Sequence changes in a minibinder against a Clostridium NUMOD4 domain-containing protein

The target is a NUMOD4 domain-containing protein from Clostridium.

Target sequence: MLLKIPGYNNYFLSDDGRVFNKDMKELKLRQFKNTSYVRLSKDGIRKTLSVNKLLFDIYNLQETHLPLGDDEIGVRYNYSHYFFTNKLRCYNVKTRRFLKPIIRNDYISYSLCINKRKTVVYPLNYLRSFFKEDNLCV

Starting binder sequence: SMSRREILALILAGAVRLASRRRRGAASEELEELERALEEIRRRVKEGGYTPEVRRRARRFARRLKRYRRRQ

Predicted starting complex, target first:
């Protein structure tokens, strides 16, 4: 699935984090730590954008393809093909399957495979990481 | 019904989703209503914890947010 990048009429983002121009040529991404960056041209000026932030902004608003329950909403994990839900589930868009949770002392985590590297992520901690205020919710 | 952690996750996920809409410049009466609904849930949790009323409001909010998303 390809969606137009808001503010950049000639560029499109896939749900797996690839960026294409209007001729459907895939752009090269620059890697920095655990995130990818893309350079886009707007009005003759080149800007560097975080692919993770683009995936969050574009696909979290356009997640009609996720097989979620009626009262279930999801948030993409960074620039990956994984979504966490408010039911603390993890959906893999590439395999179209929910992951099996790792449950330890009432904590729920998932082993994600991104760029052939495994990482363990806690959905609730990830969701809290968007907020710097400790008193957002108990 | 939803557990305490699921209600917390819904509040956080909802806040993330609505903030993303605002960052993209979205402005509508429906968005404002959703933001107020979420703030009311957050306030009730702070005041009285994870009551049955909070659970009912959280479920309703998630359905409204999902409906709002589909109208894009």
């Amino acid at each position: 699935m390809l969606l137009k990048i808001p503010g950049y009429n000639n560029y499109f983002l896939s749900d797996d984090g690839r960026v294409f121009n209007k001729d459907m040529k895939e752009l090269k991404l620059r890697q920095f730590k655990n995130t990818s960056y893309v350079r886009l041209s707007k009005d003759g000026i080149r800007k560097t954008l975080s692919v993770n932030k683009l995936l969050f902004d574009i696909y979290n608003l356009q997640e009609t393809h996720l097989p979620l329950g009626d009262d279930e909403i999801g948030v993409r994990y960074n620039y990956s093909h994984y979504f966490f839900t408010n039911k603390l589930r993890c959906y893999n868009v590439k395999t179209r399957r929910f992951l099996k949770p790792i449950i330890r002392n009432d904590y729920i985590s998932y082993s994600l495979c991104i760029n052939k590297r495994k990482t363990v992520v806690y959905p609730l901690n990830y969701l809290r990481s968007f907020f710097k205020e400790d008193n957002l919710c108990v | 019904s939803m557990s305490r952690r699921e209600i917390l996750a819904l509040i956080l996920a909802g806040a993330v989703r609505l903030a993303s809409r605002r960052r993209r410049g979205a402005a509508s009466e429906e968005l404002e209503e959703l933001e107020r609904a979420l703030e009311e849930i957050r306030r009730r949790v702070k005041e009285g914890g994870y009551t049955p009323e909070v659970r009912r409001r959280a479920r309703r909010f998630a359905r409204r947010l999902k409906r709002y998303r589909r109208r894009q």

All structures and effects on binding described here come from computation, and none has been measured.

1. The binder mutant A9D/R24N/K66A has much lower predicted affinity than the starting sequence, which remains the working design. In the starting complex, binder A9 rests against target N86, R24 lies across target P6 and L61, and K66 hydrogen bonds to the backbone of target L68 and G69. The mutant cannot be placed reliably. Crowding by the charged aspartate and lost reach at the other positions are both plausible causes.

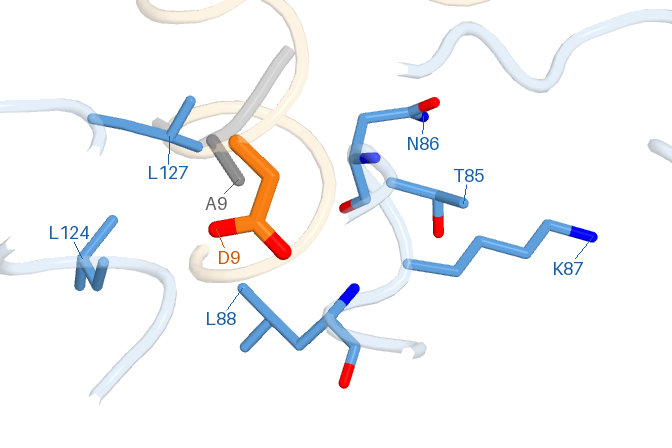
A9D, overlaid on the earlier pose near target N86, K87 and L88, with the old side chain gray, the new one orange and target residues blue. Throughout, dashed lines are the polar contacts of just the one model drawn; the description keeps to bonds found in a majority of the models.

2. A62R is predicted to be strongly deleterious and is discarded. A62, in the binder's third helix, sits against target loop residue D71. Although arginine could in principle pair with that aspartate, no dependable complex emerges. This suggests that a close fit matters more here than complementary charge.

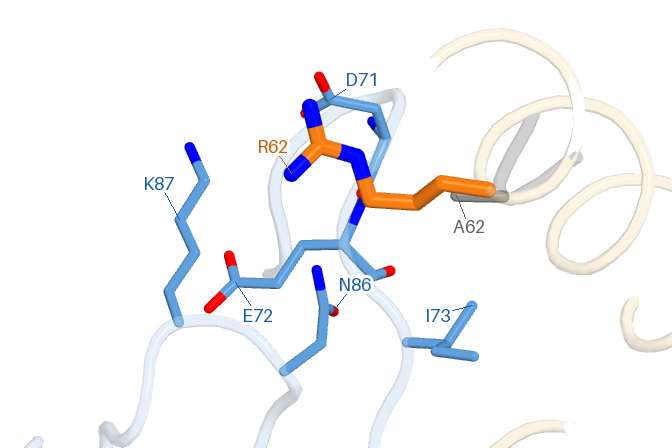
A62R, overlaid on the earlier pose near target D71, E72 and I73.

3. For R63K/L65N, predicted affinity falls sharply, and the working design stands. Binder R63 touches target D71, while L65 covers target I73. The mutant's position is unresolved. Lysine preserves the charge at 63, so placing a polar asparagine against isoleucine is the likelier problem, although neither change is tested alone.

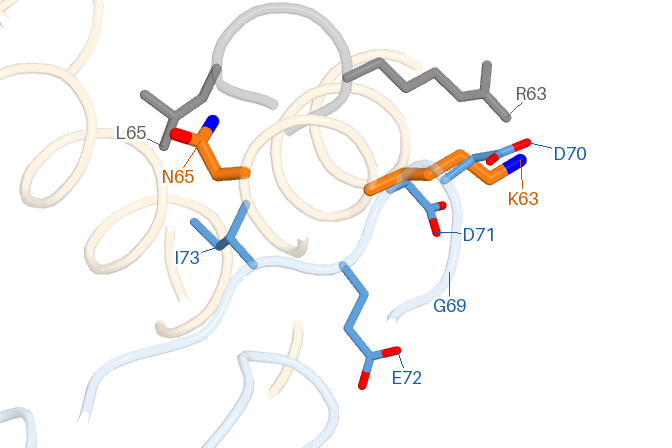
R63K/L65N, overlaid on the earlier pose near target D70, D71 and I73.

4. L12V/Y50M/K66H is expected to hurt considerably and is not kept. L12, in the binder's first helix, nests among target L127, R128, F131 and L136. Binder Y50 meets target V138, and K66 bonds to the target's loop backbone. No reliable binding mode remains. Valine may underfill the largely hydrophobic site around position 12, but the other changes could also contribute.

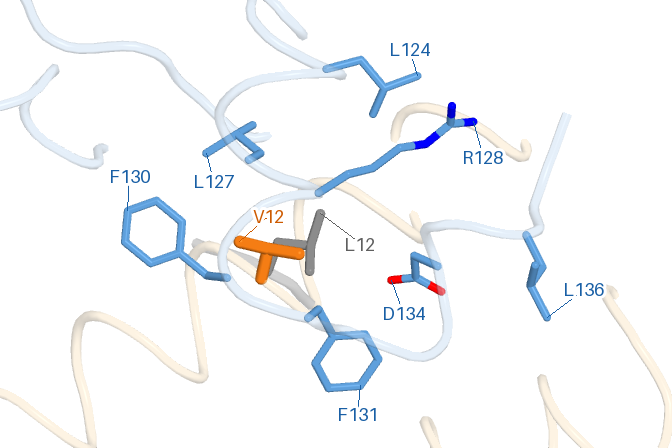
L12V beside target L127, R128, F131 and L136.

5. With R5H/V16I, predicted affinity is higher, and this mutant becomes the working design. Binder position 5 gives up its contact and backbone hydrogen bond with target D106 and instead lies against target L124. At binder position 16, isoleucine keeps target F130 and F131 and trades V75 for L127. Both changes plausibly improve coverage of this nonpolar surface, though their shares cannot be separated.

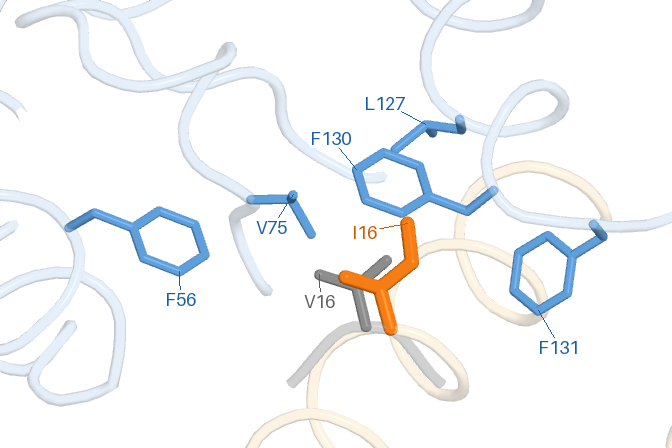
V16I among target V75, L127, F130 and F131.

6. The predicted effect of A13Y/K66R is strongly negative, so neither change is retained. Binder A13 and K66 both touch target I73 in the working design, and K66 also hydrogen bonds to the backbone of target E72. The mutant has no trustworthy placement. A tyrosine ring may not fit where a methyl group sufficed, although arginine could also disturb the loop contact.

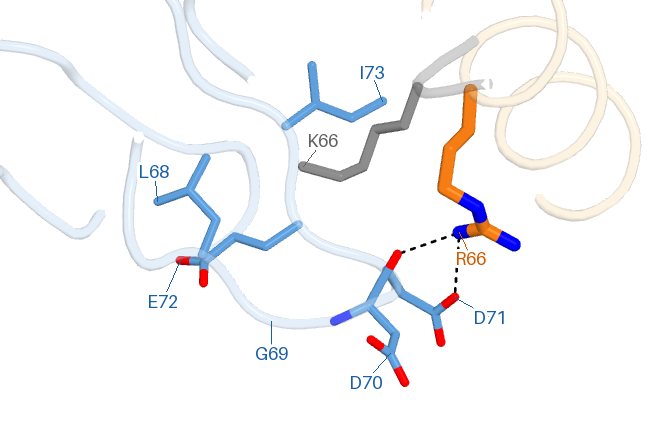
K66R beside the target loop from L68 to I73.

7. Predicted affinity is far lower for E6I/L12N, which is set aside. Binder E6 lies along target K87, and L12 fits against target L127, R128 and F131. The modelled complex becomes too uncertain to interpret. Asparagine would put a polar amide into a mostly hydrophobic site, a likely penalty that cannot be distinguished from any effect of E6I.

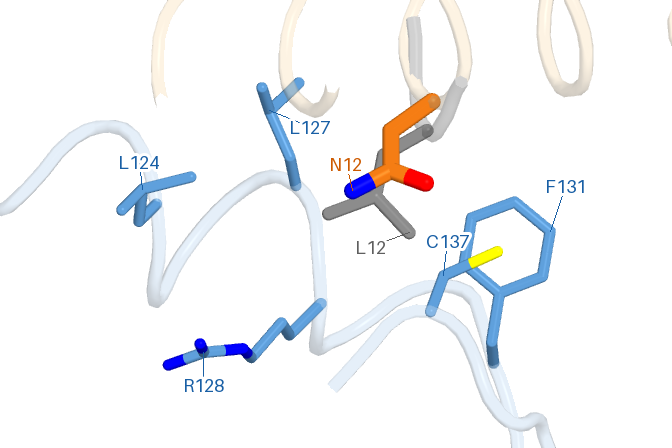
L12N, overlaid on the earlier pose near target L127, R128 and F131.

8. H5Q/E6D/L12Q is also expected to hurt badly, leaving the working design unchanged. It alters binder residues that touch target L124 (H5), K87 (E6) and the patch around F131 (L12), and it yields no credible arrangement of the chains. Glutamine is longer than asparagine but still polar, so the result is consistent with a need for a nonpolar residue at 12.

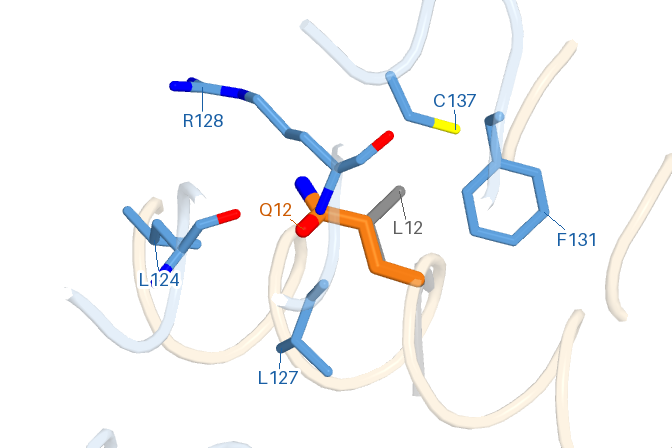
L12Q, overlaid on the earlier pose near target L124, L127 and F131.

9. L10F/R59K/R70E lowers predicted affinity by a wide margin and is dropped. Binder L10 contacts target I73 and N86, R59 forms a salt bridge with target D71, and R70 has no persistent partner. The mutant's contacts cannot be assigned. Phenylalanine may be too bulky, and the new glutamate reduces the positive charge of a helix that faces an acidic target loop.

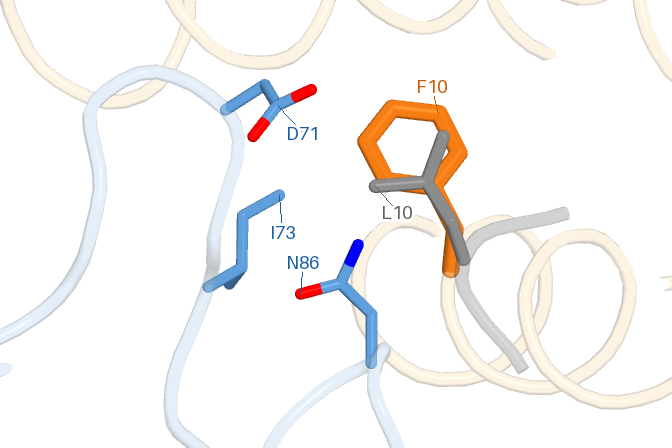
L10F beside target D71, I73 and N86.

10. A9P/L10M/R21E is predicted to be highly deleterious and is not adopted. Binder A9 and L10 both meet target N86, L10 also touches target I73, and R21 rests on target L61. No well-defined complex is obtained. Proline lacks a backbone amide hydrogen and probably distorts the first helix within the interface, though the other changes may add to the loss.

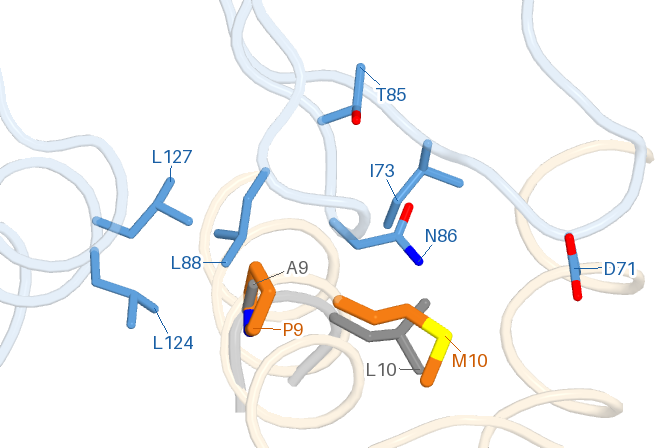
A9P/L10M, overlaid on the earlier pose near target I73, N86 and L88.

11. Predicted affinity rises with R17I, which is carried forward. Binder R17 makes a salt bridge with target E63, touches L61 and V75, and hydrogen bonds to the backbone of N60, L61 and G74. Isoleucine keeps only the V75 contact. However, binder R69 takes over the bonds to N60 and G74, and binder S20 reaches L61, while binder L65 loses target I73. A compact hydrophobic residue apparently suits V75 and frees the polar sites for another arginine.

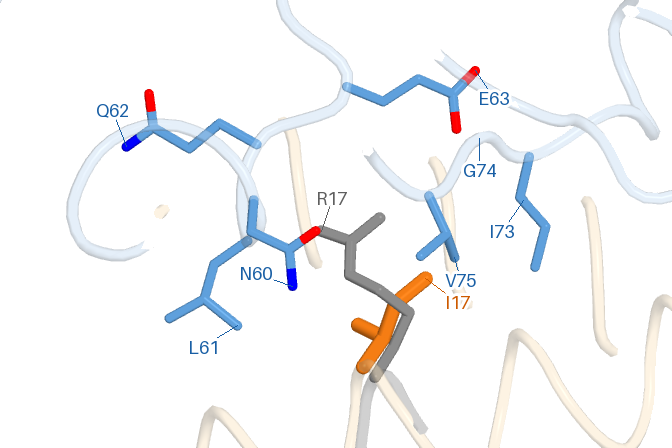
R17I among target N60, E63, G74 and V75.

12. Predicted affinity is lower for L8V/I17L/A62Q, and the working design is retained. Binder V8 keeps target L124 and adds V138, and Q62 gains a hydrogen bond to the backbone of target D71. Binder L17, however, leaves target V75 and only grazes E63 and I73. Other contacts shift both ways: binder K66 gains a salt bridge with target D70, while I16 loses target L127. Isoleucine's shape may matter at 17, but that change is not isolated.

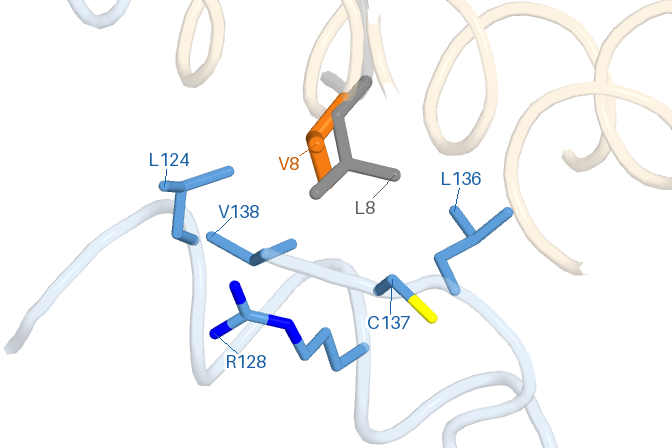
L8V beside target L124, R128 and V138.

13. L12I/S20R/R21E has a large negative predicted effect and is rejected. Binder I12 touches the same target residues as leucine. R20 loses serine's contact with target L61 and only brushes the nearby surface, while E21 gives up both contact and a backbone hydrogen bond with L61. Binder K66 and R69 also lose polar interactions. Disengagement from L61 is the most visible explanation, though a poorer fit of isoleucine at 12 remains possible.

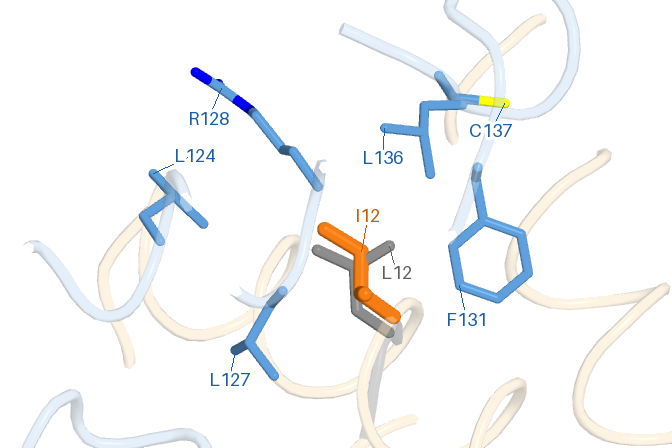
L12I among target L127, R128, F131 and L136.

14. E6Q/I16L/Y50V is expected to help and becomes the working design. Binder Q6 adds a hydrogen bond to the backbone of target K87 and, like binder A9, now touches target L88. Unlike glutamate, glutamine can donate such a bond. Binder L16 keeps target F130 and exchanges L127 and F131 for F56, while V50 drops a marginal contact with target V138. Binder A13 and S20 lose target I73 and L61, respectively. The gains around K87 and L88 may outweigh these losses.

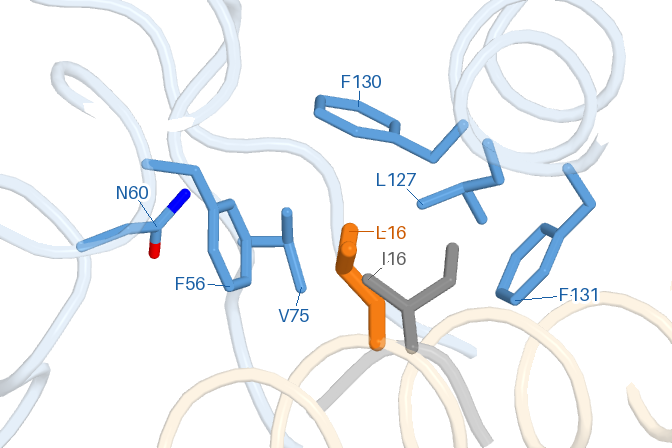
I16L among target F56, L127, F130 and F131.

15. L8E/L16I is predicted to be neutral, so the working design stays. Binder E8 maintains contact with target L124 and V138 and adds a salt bridge with target R128. Binder I16 regains target L127 and F131 without losing F56 or F130. The added contacts bring no evident advantage, and this mutant alone cannot show whether the changes offset each other.

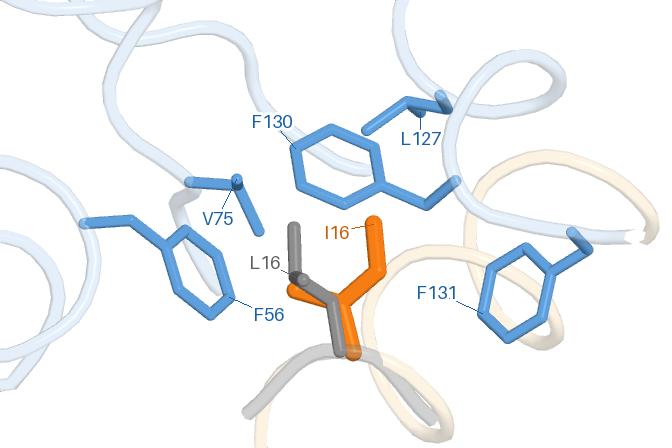
L16I among target F56, L127, F130 and F131.

16. I41L leaves predicted affinity essentially unchanged and is not taken up. The position lies in the binder's second helix, and neither side chain engages the target consistently. Binder L8 loses target L124, and R69 loses its bond to the backbone of target N60, but these indirect shifts have no clear consequence.

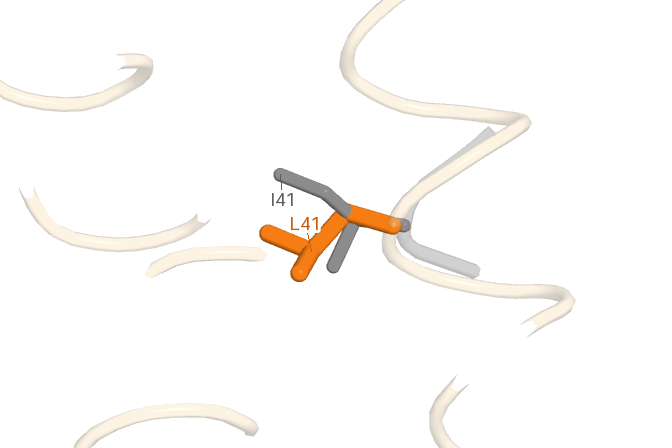
I41L, with no target residue close enough to be drawn.

17. For L8E alone, the predicted effect is negligible, and leucine is kept. Glutamate again touches target L124 and V138 and pairs with target R128. The salt bridge may just repay the loss of hydrophobic surface. Comparison with mutant 15 implies that leucine and isoleucine are about equivalent at binder position 16, so the predicted gain in mutant 14 more likely comes from E6Q or Y50V.

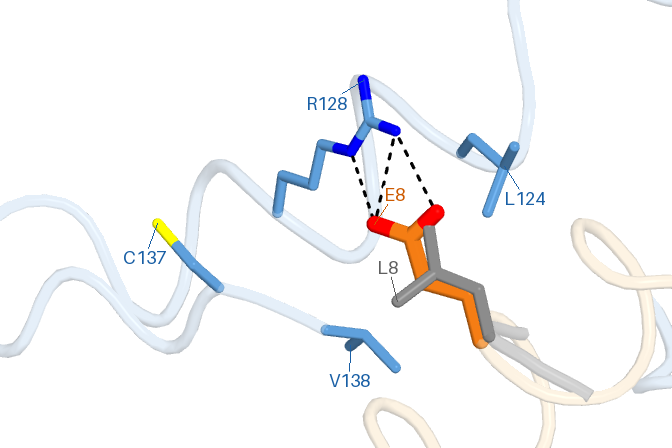
L8E beside target L124, R128 and V138.

18. Predicted affinity falls steeply with V45R/A62S, which is discarded. Binder V45 only skims target V138, and A62 rests against target D71. In the mutant, the binder adopts a different orientation, and neither new residue holds a lasting contact. Serine may suit the close approach to D71 less well than alanine, but the local contacts do not explain so large a rearrangement.

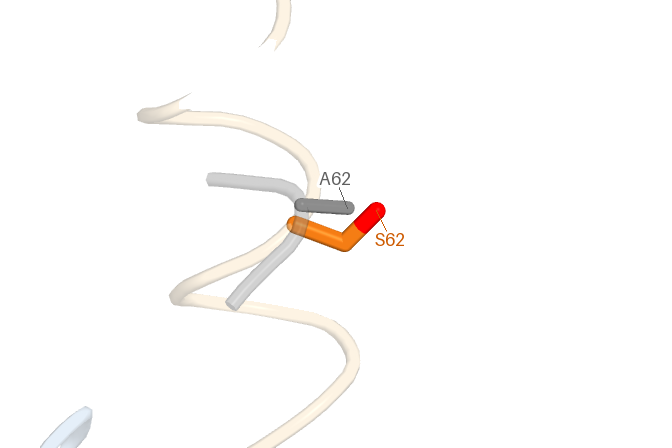
A62S, with the earlier binder overlaid on the new pose and no target residue close enough to be drawn.

19. A9L/L12Q is expected to hurt severely, and the working design is unchanged. Binder A9 fits against target N86 and L88, and L12 against target L127, R128 and F131. The mutant cannot be positioned with confidence. Leucine may overfill the space at 9 while glutamine leaves the hydrophobic patch poorly matched, and either could account for the result.

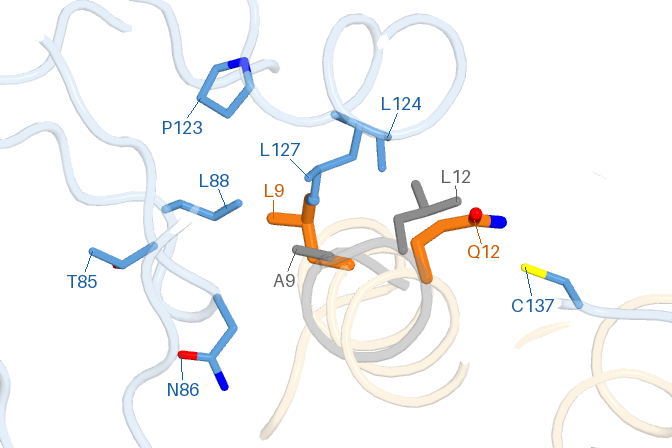
A9L/L12Q near target N86, L88, L124 and L127.

The best design is mutant 14, which differs from the start by R5H/E6Q/V16L/R17I/Y50V. Its predicted affinity is much higher than that of the starting binder, and its interface is modelled with confidence.

Final binder sequence: SMSRHQILALILAGALILASRRRRGAASEELEELERALEEIRRRVKEGGVTPEVRRRARRFARRLKRYRRRQ

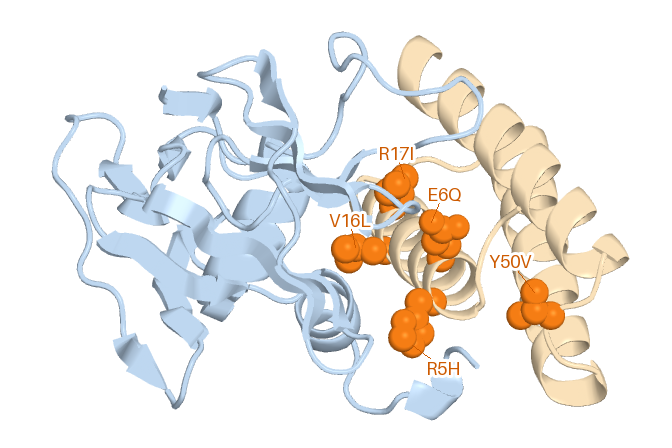
The final complex, with the target pale blue, the binder pale orange and side chains that differ from the start as orange spheres.

The predictions favor a first helix with a closely fitted, mostly nonpolar face. Binder L12 covers target L127, R128 and F131, and every mutant replacing it has much lower predicted affinity, though always alongside other changes. Position 16 accepts leucine or isoleucine against target F56 and F130. At 17, isoleucine against target V75 is favored over arginine, the only predicted gain traced to a single change. Binder H5, beside target Y107 and L124, and Q6, bonded to the backbone of target K87, each belong to a favorable combination. Position 8 tolerates leucine or glutamate.

Around this face, the modelled interface relies on long basic side chains. Binder R21, R23 and R24 engage target D57 and L61. In the third helix, R63, K66 and R69 meet the acidic loops bearing target D70 and E63, with K66 and R69 also bonding to the target backbone, while L65 covers target I73.

The predictions also favor keeping alanine at binder positions 9 and 62, and probably 13, where the helices approach the target closely. They argue against arginine at 62 and, less directly, against polar residues at 12 or 65, proline in the first helix and glutamate at 21. An extra hydrogen bond or salt bridge does not by itself ensure higher predicted affinity.